Q: The target is an SRPBCC family protein from Streptosporangiales.

Target sequence: MGFGVRQFELALMHRMRDLNAERVEAAIEAIGASRAELRAAHTQWTRILHVRKGPAPLRAALGPPSHRGPQPFGSLTCEVLRWALPSWPELAYEVLLGPGGQVWNQWLVRPGGPVTLTFEELTPWRCVVADVQASFPGAAHGEGQAPHHWAVDFTHQDTTYRARFVYGLYQRLDVLRR

Starting minibinder sequence: SLEEELRRLQEKLDKVVRKLVELMENSDDDDDEDDEGKVASLIFEMRQLQKEISAVKKEIRRRR

Co-folded model of the target and the binder:
């Protein structure tokens, strides 16, 4: 059984079920996938990553990246690879490669850069980590609590919130402190 | 001053980058979720610092 773009997107969505099961169910229905296909994609991707490291599995699954280029961090320059994904056409899957070619980070991003959103505009599956960081000054990294989970803490109108992301894609907002 | 702030941010970024390089070089297949959490925290800090540095550099250029 092959592993391509369809299976890769299903593997991403599988990780999102714990935080947003309703949206995952709607998304897999929209592409004609079953819950069994969702589980199978997750299992296969986990097995692939157990055997192969670096960006090779992504190139095999997604083809050549639509973008590659440098990203400086002080005196270090990393390589960035990006792929378009049909389920999130306004976003891209980005891989940050360290100096040895290791995957340092992978997540969904907005290729044109973050947008500034109001609190009321935070919408699951429509925002990425950088959008929340750009929209709320003082935003800080919070605990992710699972692989590929991210959290950003911010204060809005004297309430501290935790925005939760999977693969950098916004899933839900929790209140930490009123 | 903005130049002092830029220097402090650059030094802090260099420290974070060194930690991340060391962690990734010392990582092996027997490591667990502890390493993933440490890497994620360092990546977040690294990206935030680079963003802050870029903003300070832009402000320095604007004042000239």
């Amino acid at each position: 059984m092959g592993f391509g773009v369809r299976q890769f997107e299903l593997a991403l969505m599988h990780r999102m079920r714990d935080l947003n099961a309703e949206r995952v169910e709607a998304a897999i229905e929209a592409i004609g996938a079953s819950r069994a296909e969702l589980r199978a994609a997750h299992t296969q991707w986990t097995r692939i990553l157990h055997v192969r490291k670096g960006p090779a599995p992504l190139r095999a699954a997604l083809g050549p990246p639509s973008h590659r280029g440098p990203q400086p961090f002080g005196s270090l320059t990393c390589e960035v690879l990006r792929w378009a994904l049909p389920s999130w056409p306004e976003l891209a899957y980005e891989v940050l490669l360290g100096p040895g070619g290791q995957v340092w980070n992978q997540w969904l991003v907005r290729p044109g850069g973050p947008v500034t959103l109001t609190f009321e505009e935070l919408t699951p599956w429509r925002c990425v980590v950088a959008d929340v960081q750009a929209s709320f000054p003082g935003a800080a990294h919070g605990e992710g609590q699972a692989p590929h989970h991210w959290a950003v803490d911010f204060t809005h109108q004297d309430t501290t919130y935790r925005a939760r992301f999977v693969y950098g894609l916004y899933q839900r907002l929790d209140v930490l402190r009123r | 001053s903005l130049e002092e702030e830029l220097r402090r941010l650059q030094e802090k970024l260099d420290k974070v980058v060194r930690k991340l390089v060391e962690l990734m070089e010392n990582s092996d297949d027997d490591d667990d979720e502890d390493d993933e959490g440490k890497v994620a925290s360092l990546i977040f800090e690294m990206r935030q610092l680079q963003k802050e540095i870029s903003a300070v550099k832009k402000e320095i250029r604007r004042r000239r």

A: All structures and binding effects here are computational predictions, with no experimental measurements behind them.

Q: In the binder's second helix, I43 rests against the target's W104, N105 and W150. How does I43K compare with the starting design?

A: It probably underperforms it by far. No reliable bound arrangement emerges, likely because lysine puts a charge between tryptophans where a nonpolar side chain fitted. I43 stays.

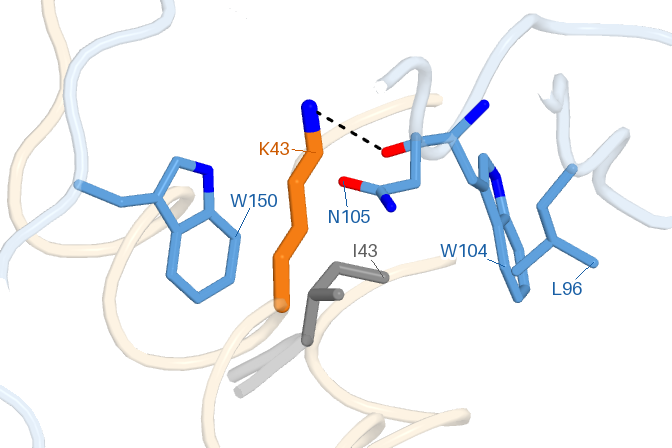
I43K beside target L96, W104, N105 and W150, with the old side chain gray, the new one orange and target residues blue. Dashes in these pictures mark polar contacts in a single prediction; the description keeps to bonds found in a majority of the models.

Q: M24, in the binder's first helix, touches target W104. Would I regret ordering M24F?

A: No, predicted binding improves, making this the best design so far. Phenylalanine keeps W104 and reaches the target's loop residues Q102 and V103, so its broad ring probably covers more surface. Binder Q50 also gains a hydrogen bond to the backbone of target P72.

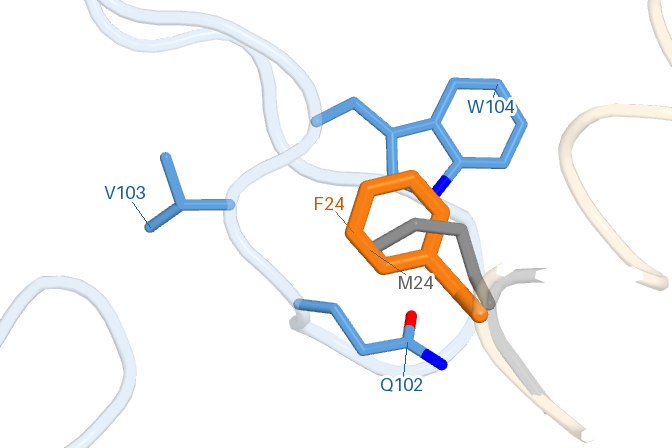
M24F with target Q102, V103 and W104.

Q: Binder loop residue D28 has no lasting target contact. Is the effect of D28N on affinity positive, negative or null?

A: Essentially null in the predictions. Asparagine makes no lasting contact either, so the charge probably matters little here. D28 stays.

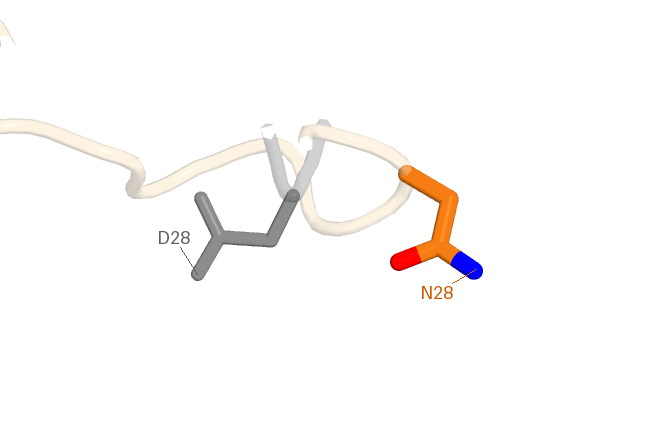
D28N, with no target residue close enough to draw.

Q: F44, in the binder's second helix, meets target Q133, A140, H141 and W150. Does F44W make the binder stickier?

A: Yes, it is predicted to be stickier and becomes the best design so far. Tryptophan keeps those partners and adds target V152, suggesting that this site has room for a larger ring.

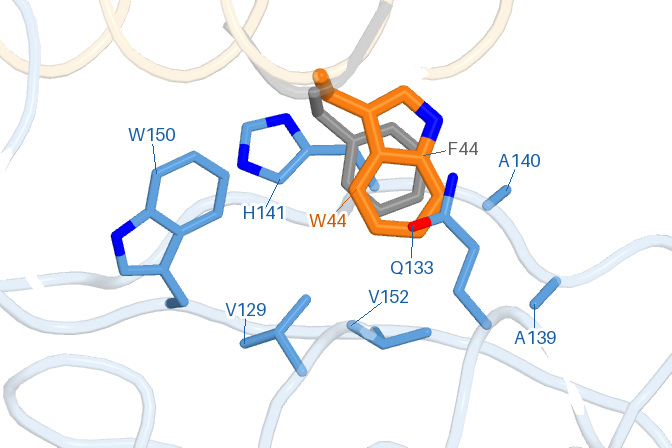
F44W among target Q133, A140, H141, W150 and V152.

Q: Binder L20 touches target W104, A40 touches W150, S41 grazes H141, and E33 has no regular partner. How do L20D, E33S, A40V and S41Y together alter recognition?

A: Predicted recognition worsens sharply, with no dependable placement on the target, so none is kept. Burying aspartate against W104 is a plausible cause, but the substitutions cannot be separated.

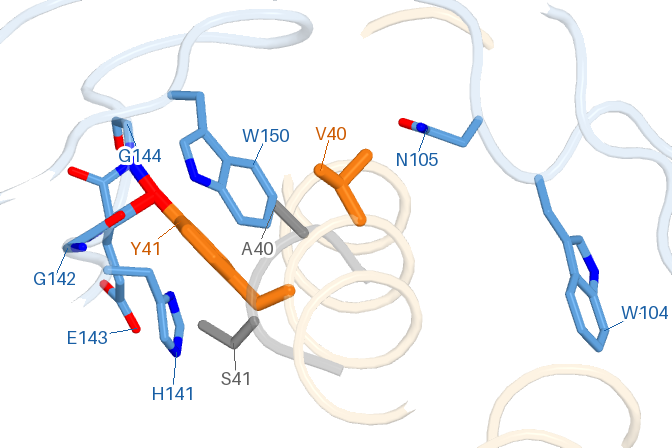
S41Y and A40V near target W104, H141, E143 and W150.

Q: Binder D14 hydrogen-bonds to the backbone of target S75, E36 touches P147, A40 touches W150, and G37 has no stable contact. How does a mutant with D14E, E36Q, G37L and A40Q compare with the best design so far?

A: It probably outperforms it, and the whole set is carried forward. E14 keeps the backbone bond, adds a bond to the S75 side chain and nestles against it. Q36 retains target P147, and L37 reaches A146. Q40 lies against P147 and W150 while hydrogen-bonding to the backbone of H148 and H149. Binder E33 gains target P147, though W44 loses A140. Fuller engagement of the target loop around P147 may explain the gain, but no single substitution can be credited.

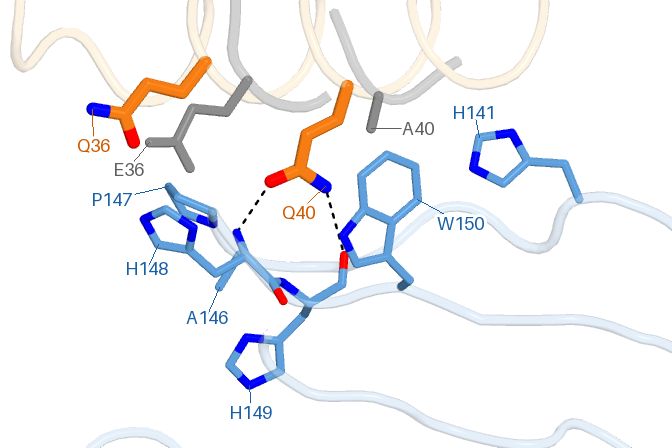
A40Q and E36Q beside target A146, P147, H148, H149 and W150.

Q: V17, in the binder's first helix, leans on target L76. Would I regret ordering V17I?

A: Not really; predicted binding is about unchanged. Isoleucine also reaches target F73, but the extra contact brings no evident benefit. V17 stays.

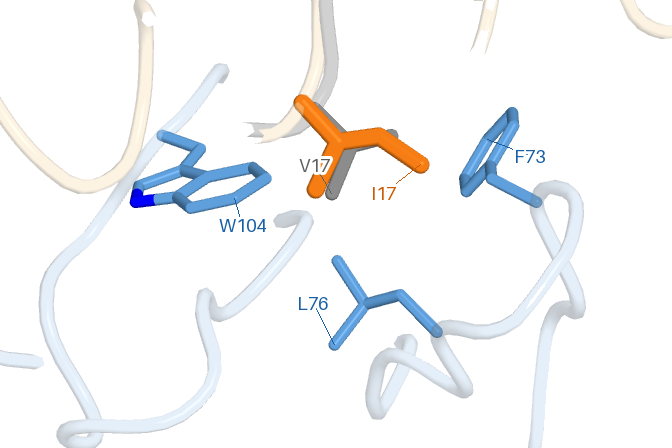
V17I with target F73, L76 and W104.

Q: Binder D28 still has no steady partner. In the current design, is the effect of D28N positive, negative or null?

A: The predicted effect is again about null. N28 also fails to engage the target, and it is not adopted.

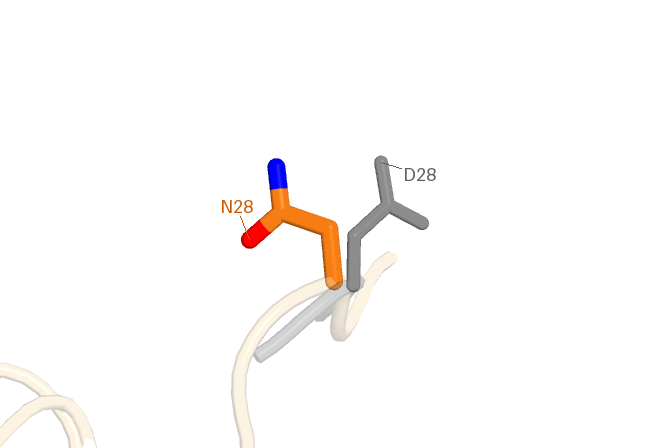
D28N, with no target residue near enough to show.

Q: Binder E14 bonds to target S75, while V17 touches L76, L20 touches W104 and E33 touches P147. Do E14Q, V17E, L20D and E33K make the binder stickier?

A: No, it is predicted to be far less sticky, and none is kept. No convincing complex forms. Acidic groups on the first helix's nonpolar face would probably be costly to bury. L20D also appeared in the earlier mutant that behaved this way, though never alone.

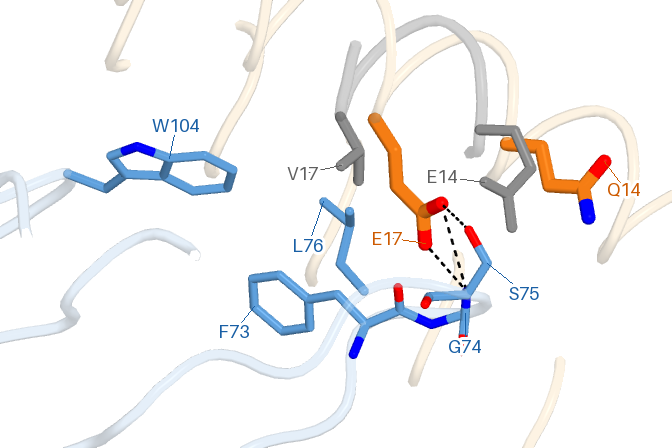
V17E and E14Q near target F73, S75, L76 and W104.

Q: S41, in the binder's second helix, only brushes target H141. How does S41R alter recognition?

A: Predicted recognition is about unchanged, so S41 stays. Arginine forms a salt bridge with target E143, but an exposed ion pair may barely repay the loss of surrounding water.

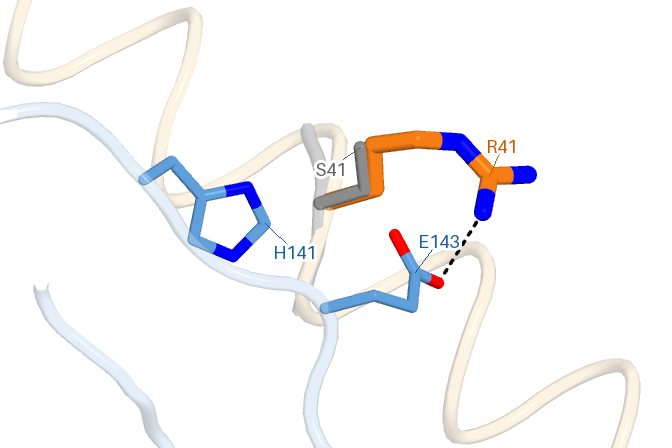
S41R with target H141 and E143.

Q: D30, in the binder's loop, lies against target K53. How does D30Q compare with the best design so far?

A: It probably matches it, and D30 is retained. Glutamine still touches K53, while binder Q40 loses target P147. A negative charge seems unnecessary here.

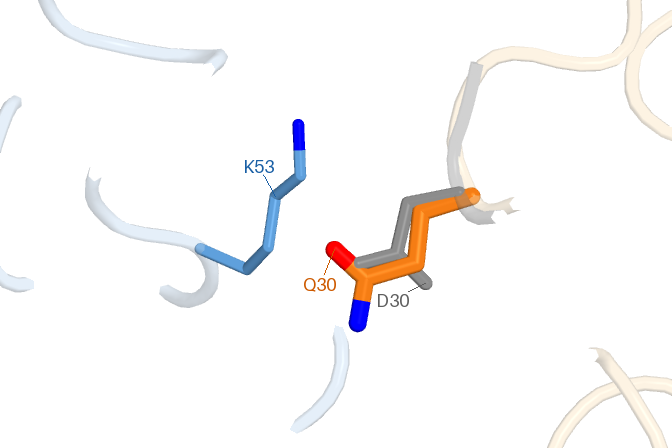
D30Q beside target K53.

Q: Binder L20 meets target W104, E33 meets P147, and S41 skims H141. Q40 touches P147 and W150 and bonds to the H148 and H149 backbone. Would I regret ordering L20F, E33R, Q40F and S41D together?

A: Probably; predicted binding gets worse, and they are dropped. F20 adds target L76 and L96, R33 keeps P147, and D41 hydrogen-bonds to H141. However, F40 keeps only W150, since its ring cannot replace glutamine's hydrogen bonds, and binder F24 loses target Q102 and V103. These losses may outweigh the gains.

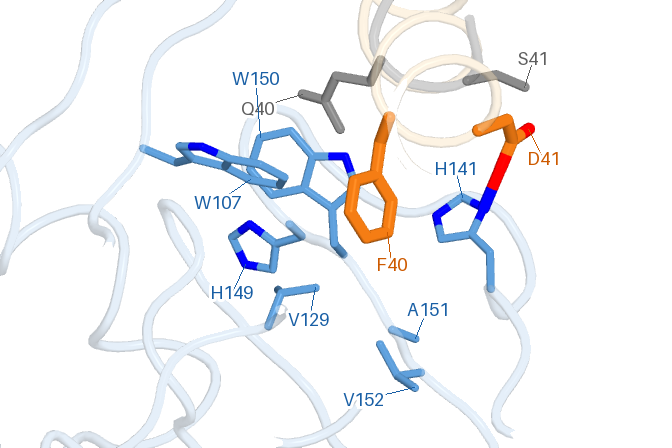
Q40F and S41D near target H141, H149 and W150.

Q: Binder L20 touches target W104, F24 spans Q102 to W104, S41 grazes H141, and I43 meets W104, N105 and W150. Is the effect of L20Y, F24I, S41N and I43Y positive, negative or null?

A: Strongly negative in the predictions, so none is kept. Y20 adds a bond to the target's W104 backbone and N41 settles against H141, but I24 retains only W104. Y43 trades W104 and W150 for F73, L96 and W107. The smaller residue at 24 and the bulkier one at 43 may both spoil the fit around W104.

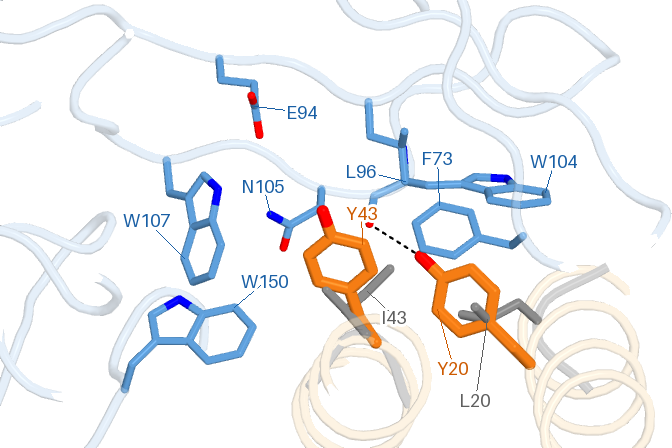
I43Y and L20Y among target F73, L96, W104, N105, W107 and W150.

Q: Binder L13 touches target F73, E14 bonds to S75, L37 touches A146, and Q40 engages P147 through W150. Do L13Q, E14S, L37Y and Q40R make the binder stickier?

A: No, it is predicted to be less sticky, and the set is left behind. Q13 keeps target F73 and bonds to the G74 backbone, S14 loses S75, and Y37 moves to E143. R40 keeps W150 and bonds to the G144 and H149 backbone, but gives up P147 and H148. Binder Q36 also loses P147, so a looser hold on that loop may contribute.

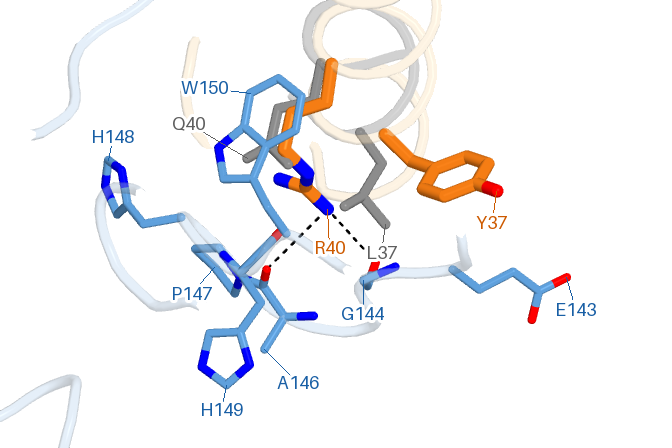
Q40R and L37Y near target E143, G144, P147, H149 and W150.

Q: E14, in the binder's first helix, touches target S75 and bonds to its backbone and side chain. How does E14L alone alter recognition?

A: Predicted recognition worsens, so E14 stays. Leucine makes no lasting contact. Elsewhere, binder I43 loses target W150, W44 loses V152, and R47 swaps W107 for F73. A nonpolar group may suit this polar spot poorly, or the binder may sit differently.

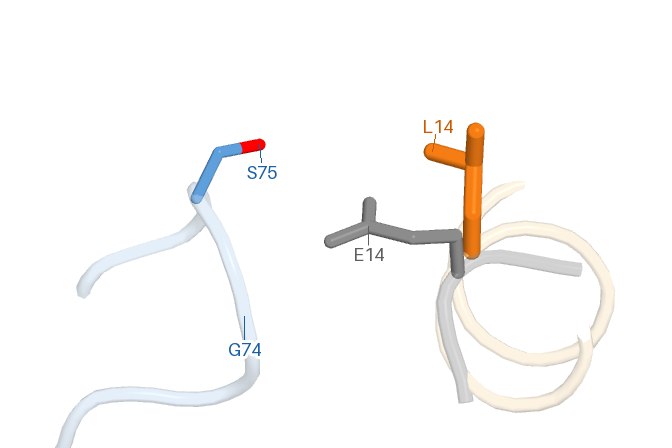
E14L beside target G74 and S75.

Q: Starting again from binder E14 bonded to target S75, how does E14S compare with the best design so far?

A: It probably matches it, and E14 is retained. Serine also loses S75, while binder Q50 shifts its backbone bond from target P72 to G74. The S75 bonds therefore look dispensable, and losing them cannot by itself explain the leucine result.

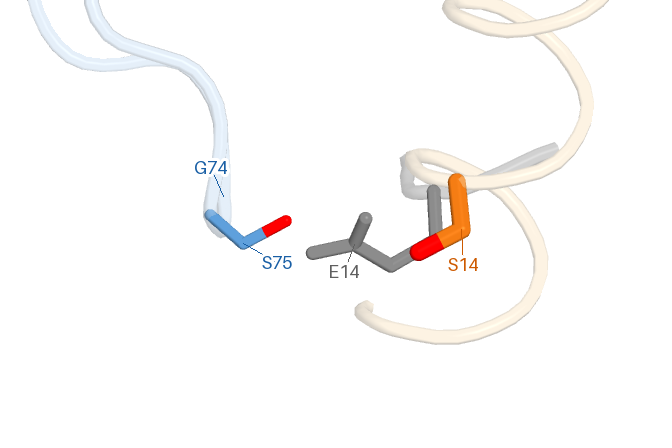
E14S beside target G74 and S75.

Q: Binder E33 touches target P147, I43 meets W104, N105 and W150, and Q48 bonds to Q133. Q50 touches F73 and bonds to the P72 backbone. Would I regret ordering E33K, I43L, Q48W and Q50I together?

A: Probably; predicted binding gets much worse, and none is kept. K33 and W48 have no steady partners, L43 keeps only target W104, and I50 keeps F73 without the hydrogen bond. Lost polar anchors and a poorer fit at 43 could both contribute.

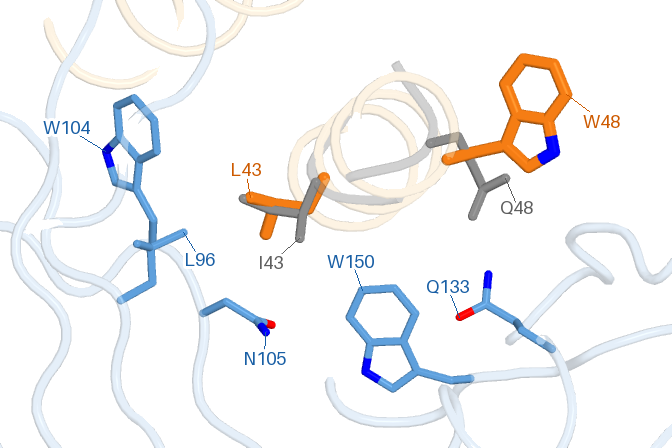
I43L and Q48W near target W104, N105, Q133 and W150.

Q: Which design comes out best overall?

A: The one carrying D14E, M24F, E36Q, G37L, A40Q and F44W. It is predicted to bind far better than the starting design, with a confidently modelled interface.

Final sequence: SLEEELRRLQEKLEKVVRKLVELFENSDDDDDEDDQLKVQSLIWEMRQLQKEISAVKKEIRRRR

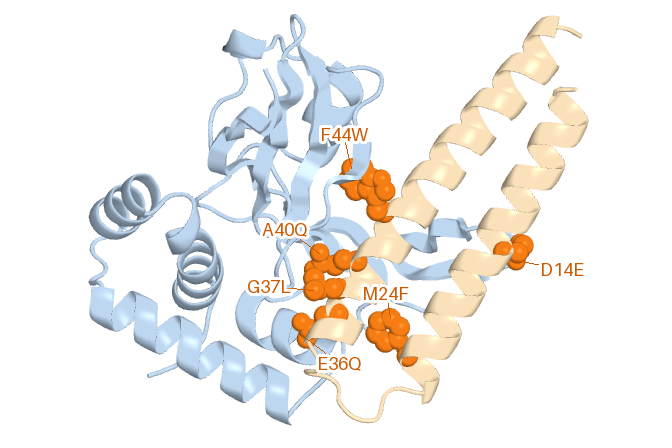
The final complex, with the target pale blue, the binder pale orange and side chains that differ from the start as orange spheres.

Q: What does this target want from a binder?

A: The predictions favor nonpolar cover for the target's F73, L76, W104 and W150, supplied by binder L13, V17, L20, V21, I43 and M46. The clearest gains come from larger aromatics: phenylalanine at binder position 24, reaching target Q102 and V103, and tryptophan at 44, beside W150 and V152.

Around that core, they favor glutamine at 40, bonding to the target's H148 and H149 backbone, with Q36 and L37 along the neighboring loop, although these were only assessed as part of a group. Binder R47 and Q48 bond to target Q133, and Q50 to the P72 backbone. Position 14 accepts glutamate or serine better than leucine, while the single substitutions at 28, 30 and 41 make little difference.

Above all, the predictions argue against lysine at 43. On the weaker evidence of combined substitutions, they also disfavor acids at 17 and 20, reshaping I43, shrinking F24, and replacing the hydrogen-bonding glutamines at 40, 48 and 50.